The target is a Rieske domain-containing protein from Cytophagales.

Target sequence: MMRKSLFFMLLLGACSSDLSDEAIAPASFPDEVINLNLPAYNDLRTKGWMYINNIGVRGVILYHVPNTQEYYAFERNCTFQPYEACSTVEVHSSGLFMIDPCCSSQFDFSGNPMSAPAVTPLRRYDIGKAGDNTIIITDNIF

Starting nanobody (VHH), numbered sequentially rather than by an antibody scheme: EVQLVESGGGVVQPGGSLRLSCVASRITISSHMMAWYRQTPGNQRDWLATIAYRGRTYYADSVKGRFTVSRDNAKNTVYLQMNSLRPEDTALYYCRDERYGYWGQGTLVTVSS

Predicted complex (target, then binder):
Amino acid sequence: MMRKSLFFMLLLGACSSDLSDEAIAPASFPDEVINLNLPAYNDLRTKGWMYINNIGVRGVILYHVPNTQEYYAFERNCTFQPYEACSTVEVHSSGLFMIDPCCSSQFDFSGNPMSAPAVTPLRRYDIGKAGDNTIIITDNIF
Amino acid sequence: EVQLVESGGGVVQPGGSLRLSCVASRITISSHMMAWYRQTPGNQRDWLATIAYRGRTYYADSVKGRFTVSRDNAKNTVYLQMNSLRPEDTALYYCRDERYGYWGQGTLVTVSS
């Protein structure tokens, strides 16, 4: 028994995954309604980005695409080793890119990795217009 | 190529109703945030209504209570039901896929007696 069958069956099941393929945990949240005219969102108008801490797995970076009416919502949980407690993306102090200080992965404002070790784009949540000056962020992944 | 095709426009008297359709091809819109806009000559497109993921709807103040956005995922179609139409509703009406920014070609609605 032990020398022939059980070990063979375990090999078929055990080789299907590794840590490099880890998915970020699912997020479920009610639609986040954002009135862009409120003082709470002044940083978005002046800096072009801000944190929304109450949604997503580890928060969201809300980004205004320059010279457009478009916005992106990036999940802050880094795509490299996403279960590590420190794997959280922030906007670099330059304002020009996003970075995970834990692993030093850098991401552009399309969410694409610019440097190792991350090779997978940041998760984005859907955004849409819900009023003349109102957008919503949903938990549907883009 | 991806297409959004609006239909159902026409001429209607004040107080009348029309139902607009937006059929998508070469893209599945069932999970997408979809919106309706309208445009008069010389002006920017005005946002009217949005239908979001899971079916929540949002309306501009100018149409709230008169217009209803809905979708039929089996037909890959979004609708705009327009009731109590007014002359100021005369415009070219567009649907838009808010996920990717695709626009339809528009359908003309004329409200006149």

All structures and effects on binding described here are computational predictions, not measurements.

The first variant applies T50R/Y58K/Y100N to the starting nanobody, the initial incumbent. In CDR2, T50 hydrogen-bonds to the backbone of target K129, while Y58 hydrogen-bonds to target D31 and lies against A130 and I136. Y100, in CDR3, rests on target F142. The replacements are predicted to weaken binding greatly, and no reliable binding pose emerges. Long, charged side chains may fit poorly where a compact threonine and an aromatic ring meet the target's strands.

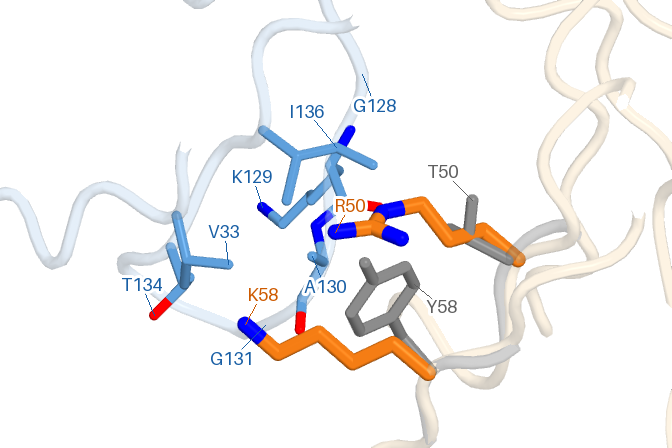
T50R/Y58K is overlaid on the incumbent's pose, with old side chains gray, new ones orange and target residues, including K129, A130 and I136, blue. Dashes in these pictures mark polar contacts in a single prediction; the text counts only contacts that most of the models share.

S31V/R99I alters CDR1 and CDR3. Binder S31 makes a backbone hydrogen bond with target N140, and R99 forms a salt bridge with target D126 while leaning on F142. Predicted affinity decreases sharply. The nanobody cannot be placed with confidence, but the shorter, branched isoleucine may cover F142 less well than arginine does.

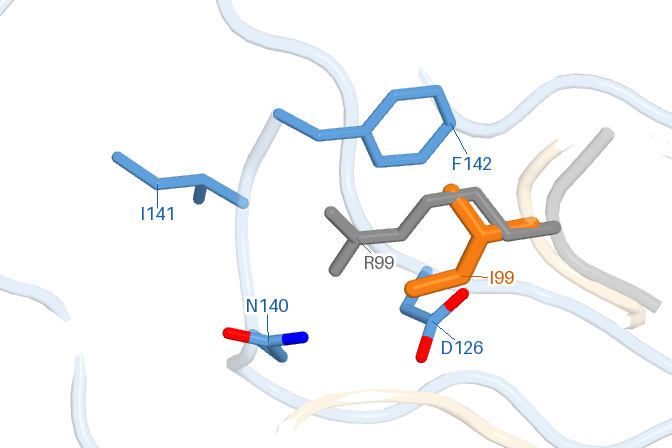
R99I is shown beside target D126, N140 and F142.

Y53Q/R54Y changes adjacent CDR2 residues: Y53, which lies against target N140, and R54, which pairs with the charge of target D139. This variant underperforms badly in silico and has no dependable pose. Removing a ring from one position and a positive charge from the next plausibly spoils the match to this acidic target loop.

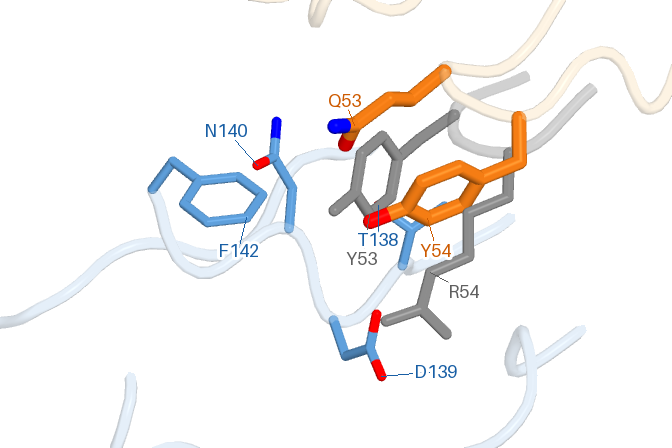
Y53Q/R54Y is shown with target T138, D139 and N140.

In M33G/R99I/Y100F, the CDR1 methionine being replaced nestles against target I127, G128 and I136. Binder R99 and Y100 both touch target F142, and R99 also pairs with D126. The combination is predicted to be very harmful, and the complex is poorly defined. Glycine probably leaves a hydrophobic patch uncovered, although its effect cannot be separated from those of the CDR3 replacements.

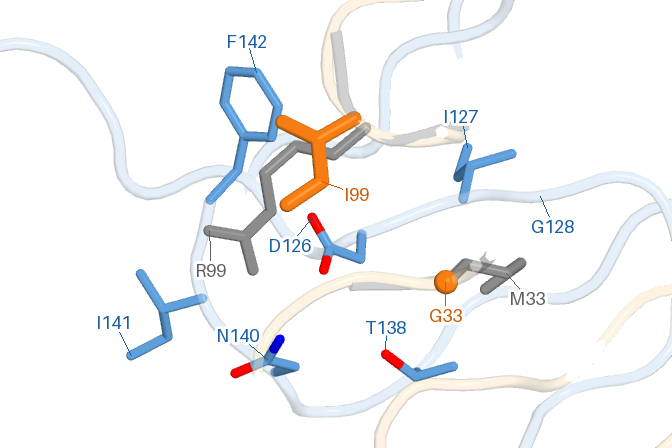
M33G/R99I is overlaid on the incumbent's pose near target D126, I127, G128 and F142.

A52G/Y58L/R99K replaces a CDR2 alanine that only grazes target I136, the tyrosine over target D31, A130 and I136, and the arginine at target D126 and F142. It is predicted to diminish binding severely, leaving no trustworthy contacts to inspect. Lysine preserves the charge at binder position 99, so that charge alone appears insufficient to hold the interface together.

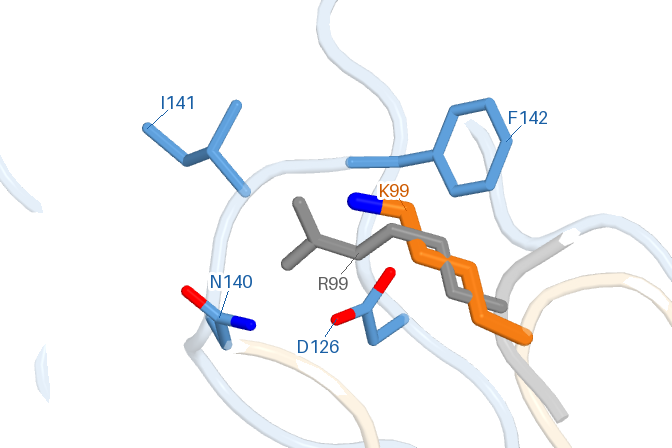
R99K is shown next to target D126 and F142.

Y58R/Y100T exchanges two binder tyrosines, the first touching target D31, A130 and I136 and the second touching F142. Predicted affinity decreases steeply, and the binding mode is uncertain. Arginine could in principle pair with target D31, but it is probably a poor substitute for a ring over the nonpolar A130 and I136.

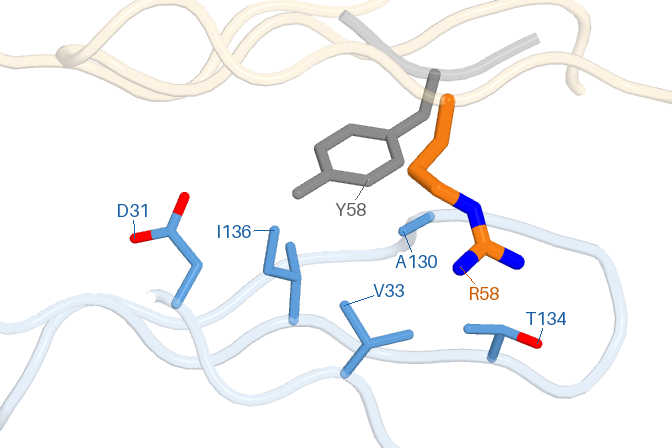
Y58R is shown among target D31, V33, A130 and I136.

S31V/M33G is confined to CDR1, where S31 has its backbone hydrogen bond with target N140 and M33 covers target I127, G128 and I136. The pair is predicted to weaken binding greatly and yields no credible pose. Both replacements have now appeared in different unfavorable combinations. Lost methionine packing is a reasonable explanation, though the valine may contribute.

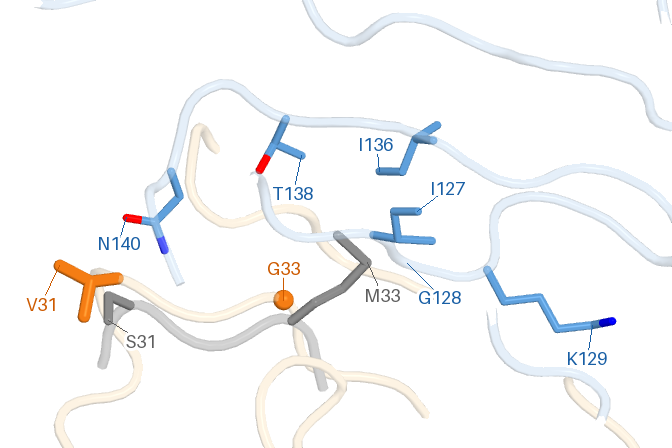
S31V/M33G is shown with target I127, G128, I136 and N140.

R56Y/Y58V removes a CDR2 arginine that only brushes target D31, along with the tyrosine that bonds to D31 and covers A130 and I136. The variant underperforms in silico, though less drastically than the preceding ones, and the starting design remains the incumbent. Its pose is unresolved. Valine retains nonpolar character but presumably lacks the reach of tyrosine.

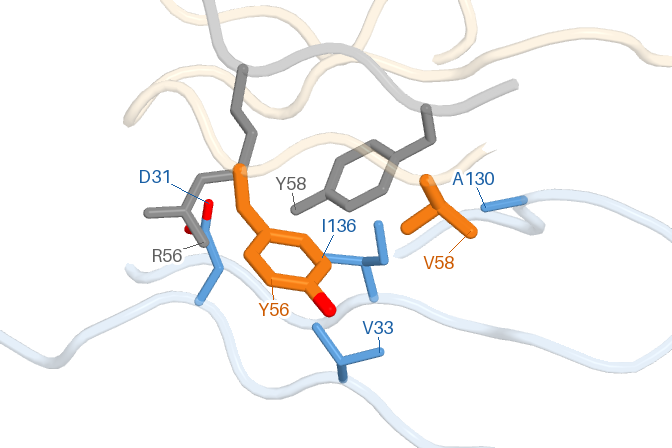
R56Y/Y58V is shown near target D31, V33, A130 and I136.

Y53W/E98Y/R99Y introduces aromatic side chains in CDR2 and CDR3. Beforehand, Y53 rests on target N140, E98 scarcely reaches target I127 and K129, and R99 engages target D126 and F142. The set is predicted to boost binding and becomes the incumbent.

W53 now hydrogen-bonds to target T138 and lies against T138 and N140. Y98 covers target G128 and hydrogen-bonds to the K129 backbone, while Y99 rests on target D126 and F142. Elsewhere, binder M33 gains packing and a backbone hydrogen bond with target D126, and R54 adds a salt bridge to target D31. Binder Y58 loses its bond to D31, and Y100 leaves F142. Broader aromatic coverage probably outweighs these losses, and the salt bridge at position 99 appears dispensable, but no single replacement can be credited.

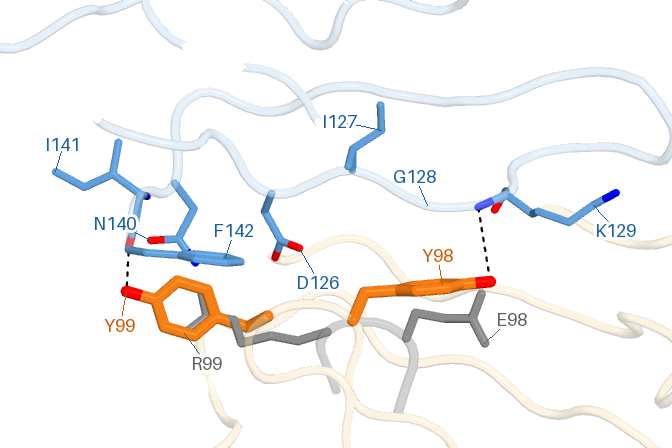
E98Y/R99Y is shown against target D126, G128, K129 and F142.

S31I/Y58R/R96Q is built on this new incumbent. Binder S31 still has its backbone bond with target N140, Y58 covers target A130 and I136, and R96 in CDR3 forms a salt bridge with target E70. Predicted affinity decreases greatly, with no well-defined complex. Glutamine cannot supply the charge that complements E70, and arginine at position 58 may again suit the nonpolar surface poorly.

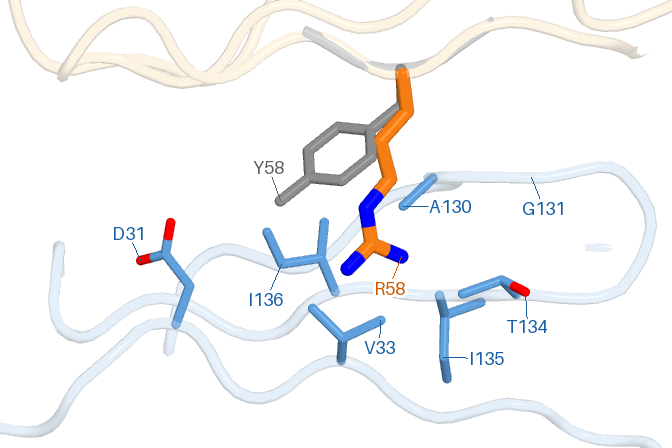
Y58R is overlaid on the incumbent's pose beside target D31, A130 and I136.

W53L/R96K/Y98L replaces the tryptophan at target T138 and N140, the arginine paired with target E70, and the tyrosine at target G128 and K129. These changes are predicted to be strongly harmful, and the nanobody's placement becomes unreliable. Leucine offers neither a flat ring nor a side-chain hydrogen bond, which suggests that hydrophobicity alone may not suffice at binder positions 53 and 98.

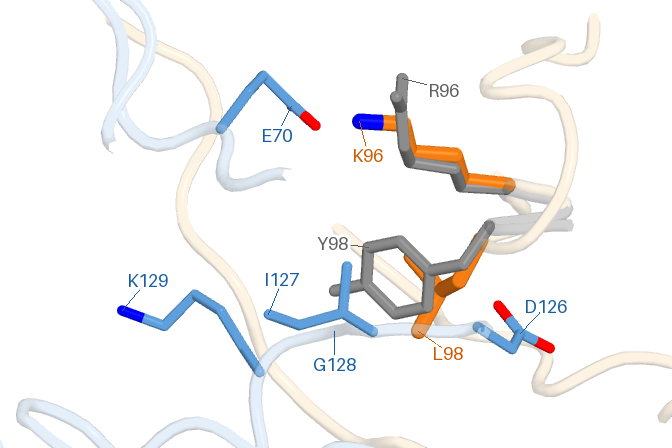
R96K/Y98L is overlaid on the incumbent's pose near target E70, G128 and K129.

R54N/Y58F/Y98A affects the arginine bridging target D31 and D139, the tyrosine on target A130 and I136, and the tyrosine on target G128 and K129. The variant underperforms by a wide margin in silico, and its contacts cannot be assigned. Phenylalanine keeps the ring at binder position 58, so the lost charge at 54 and the truncation at 98 seem the likelier causes, although neither is tested alone.

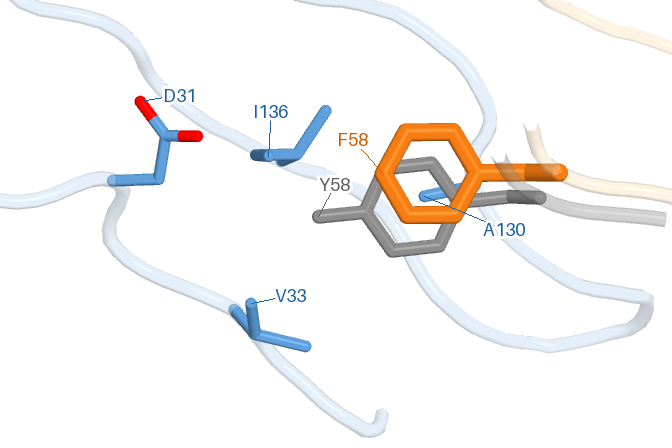
Y58F is shown with target D31, V33, A130 and I136.

A52T/Y99W enlarges two binder residues. A52 has no persistent target contact in the incumbent, and Y99 lies on target D126 and F142. The pair is predicted to strengthen binding greatly and is carried forward as the incumbent. T52 reaches target T138, and W99 extends to target R124 and Y125 while retaining D126 and F142. The larger indole ring probably spans these two target loop segments better, and threonine may fill a small gap beside T138. Either or both could account for the gain.

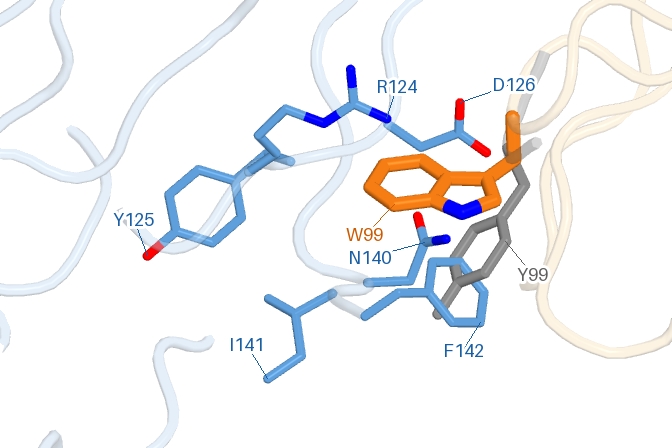
Y99W is shown amid target R124, Y125, D126 and F142.

S31L/W99Q exchanges that tryptophan together with the CDR1 serine, which now touches target F142 as well as bonding to N140. The replacements are predicted to diminish binding. L31 keeps the backbone hydrogen bond with target N140 but not the F142 contact. Q99 touches target F142 and hydrogen-bonds to the I141 backbone, yet gives up R124, Y125 and D126, and binder M33 loses contact with target T138. The new hydrogen bond apparently does not make up for the reduced packing.

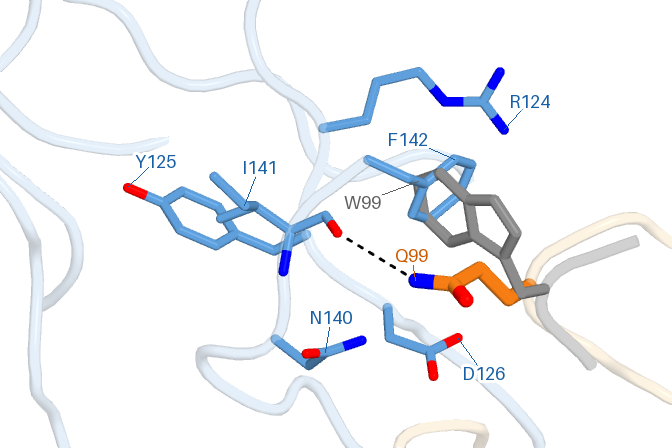
W99Q is shown with target R124, Y125, D126, I141 and F142.

M33K/T52R/W99Q changes a residue in each CDR. In the incumbent, M33 has a backbone hydrogen bond with target D126 and fits against D126, I127, G128, I136 and T138. T52 also touches target T138, and W99 spans target R124 through D126 and F142. Predicted affinity decreases drastically, and no convincing pose is found. Burying positive charges near the target's isoleucines is probably costly, in addition to any penalty for losing the indole.

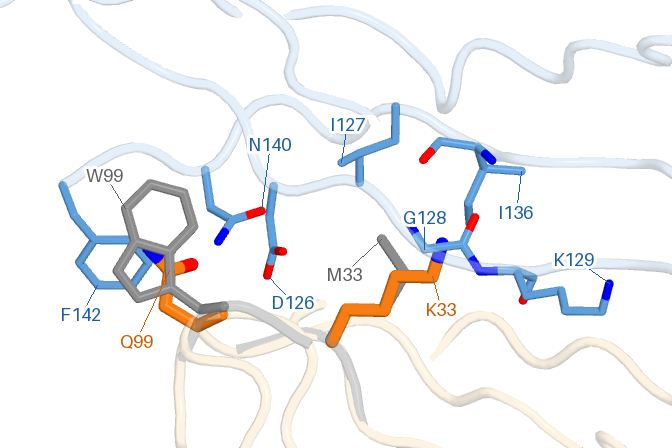
M33K/W99Q is overlaid on the incumbent's pose near target D126, I127, I136 and F142.

T52S/R54K/R96H replaces the threonine against target T138 and the arginines paired with target D139 and E70, respectively. The variant is predicted to weaken binding severely. S52 trades its packing for a hydrogen bond to target D31, K54 maintains the D139 salt bridge, and H96 makes no lasting contact. Binder W53 and Y58 gain contacts with target T138 and V33, respectively, but binder M33 loses its hold on target D126 and framework W47 leaves target K129. Loss of the E70 salt bridge is a plausible contributor, since histidine is shorter than arginine and mostly uncharged.

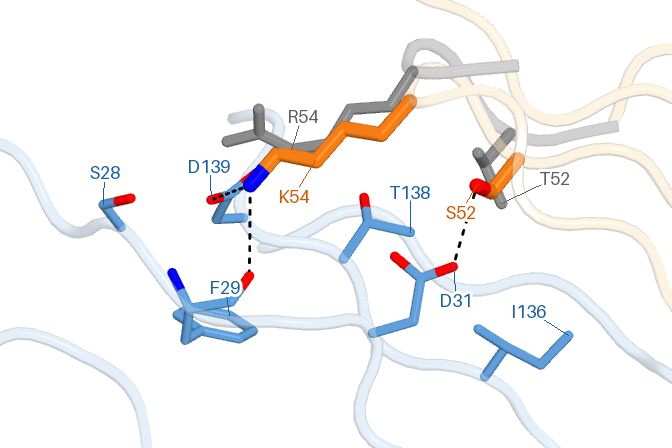
T52S/R54K is shown beside target D31, T138 and D139.

R54S/Y58D acts on CDR2, where R54 pairs with target D139 and Y58 covers target A130 and I136 and, in this incumbent, again hydrogen-bonds to D31. It is predicted to be highly harmful, and the bound arrangement is unclear. Removing a positive charge and adding a negative one near target D31 and D139 likely creates repulsion, and aspartate is ill suited to the nonpolar patch.

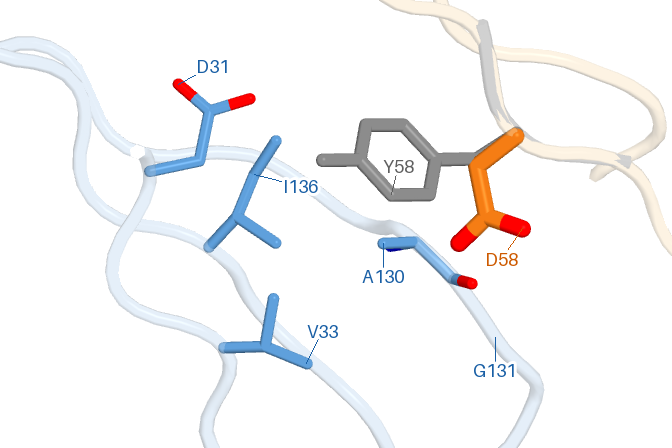
Y58D is overlaid on the incumbent's pose with target D31, A130 and I136.

S31V/M33I/T52H replaces the serine at target N140 and F142, the methionine lying across target D126 through G128, I136 and T138, and the threonine beside target T138. The variant underperforms heavily in silico, with no reliable contacts to explain why. Branched isoleucine may be unable to follow the surface as methionine does, and histidine may crowd the space beside T138.

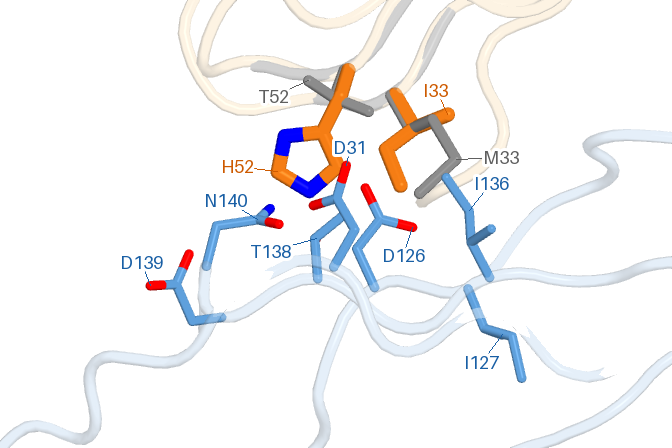
M33I/T52H is overlaid on the incumbent's pose near target D126, I127, I136 and T138.

The best design overall carries A52T/Y53W/E98Y/R99W relative to the start. Its predicted affinity is far higher than that of the starting nanobody, and its interface is modelled with moderate confidence.

Final sequence: EVQLVESGGGVVQPGGSLRLSCVASRITISSHMMAWYRQTPGNQRDWLATITWRGRTYYADSVKGRFTVSRDNAKNTVYLQMNSLRPEDTALYYCRDYWYGYWGQGTLVTVSS

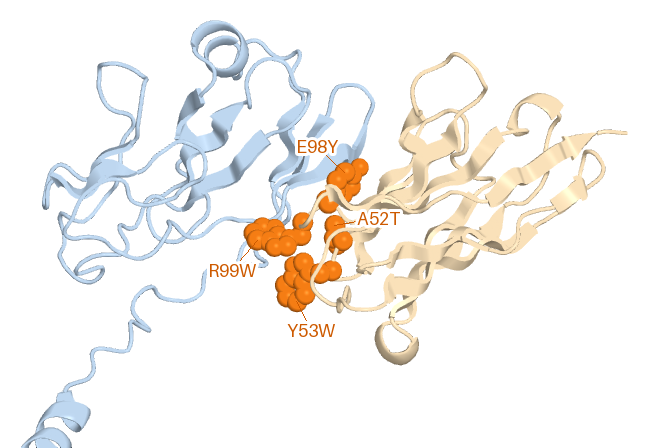
The whole final complex is shown with the target pale blue, the binder pale orange and side chains that differ from the start as orange spheres.

The predictions favor a binder that covers this target's strands and adjoining loops with broad side chains, hydrogen-bonds to its exposed backbone and complements its acidic residues. In CDR3, that means a large aromatic at position 99, with tryptophan spanning target R124, Y125, D126 and F142. It also means tyrosine at 98, over target G128 and K129, and arginine at 96, opposite target E70.

In CDR2, the favored set is a compact threonine at 52 against target T138, tryptophan at 53 resting on target N140 and now hydrogen-bonding to D139, a positive side chain at 54 for D139, and tyrosine at 58 for target D31, A130 and I136. Binder T50 bonds to the target K129 backbone, while framework W47 covers target K129, A130 and G131. In CDR1, flexible, nonpolar M33 fills the surface around target I127 and I136, small S31 bonds to target N140, and both S31 and H32 touch target F142.

The predictions disfavor combinations that strip the rings from binder positions 53, 58, 98 or 99, shorten or charge M33, enlarge S31, put bulky residues at 50 or 52, or remove the positive charge at 54 or 96. Because every variant changes several residues at once, these preferences are better supported as combinations than as rules for single positions.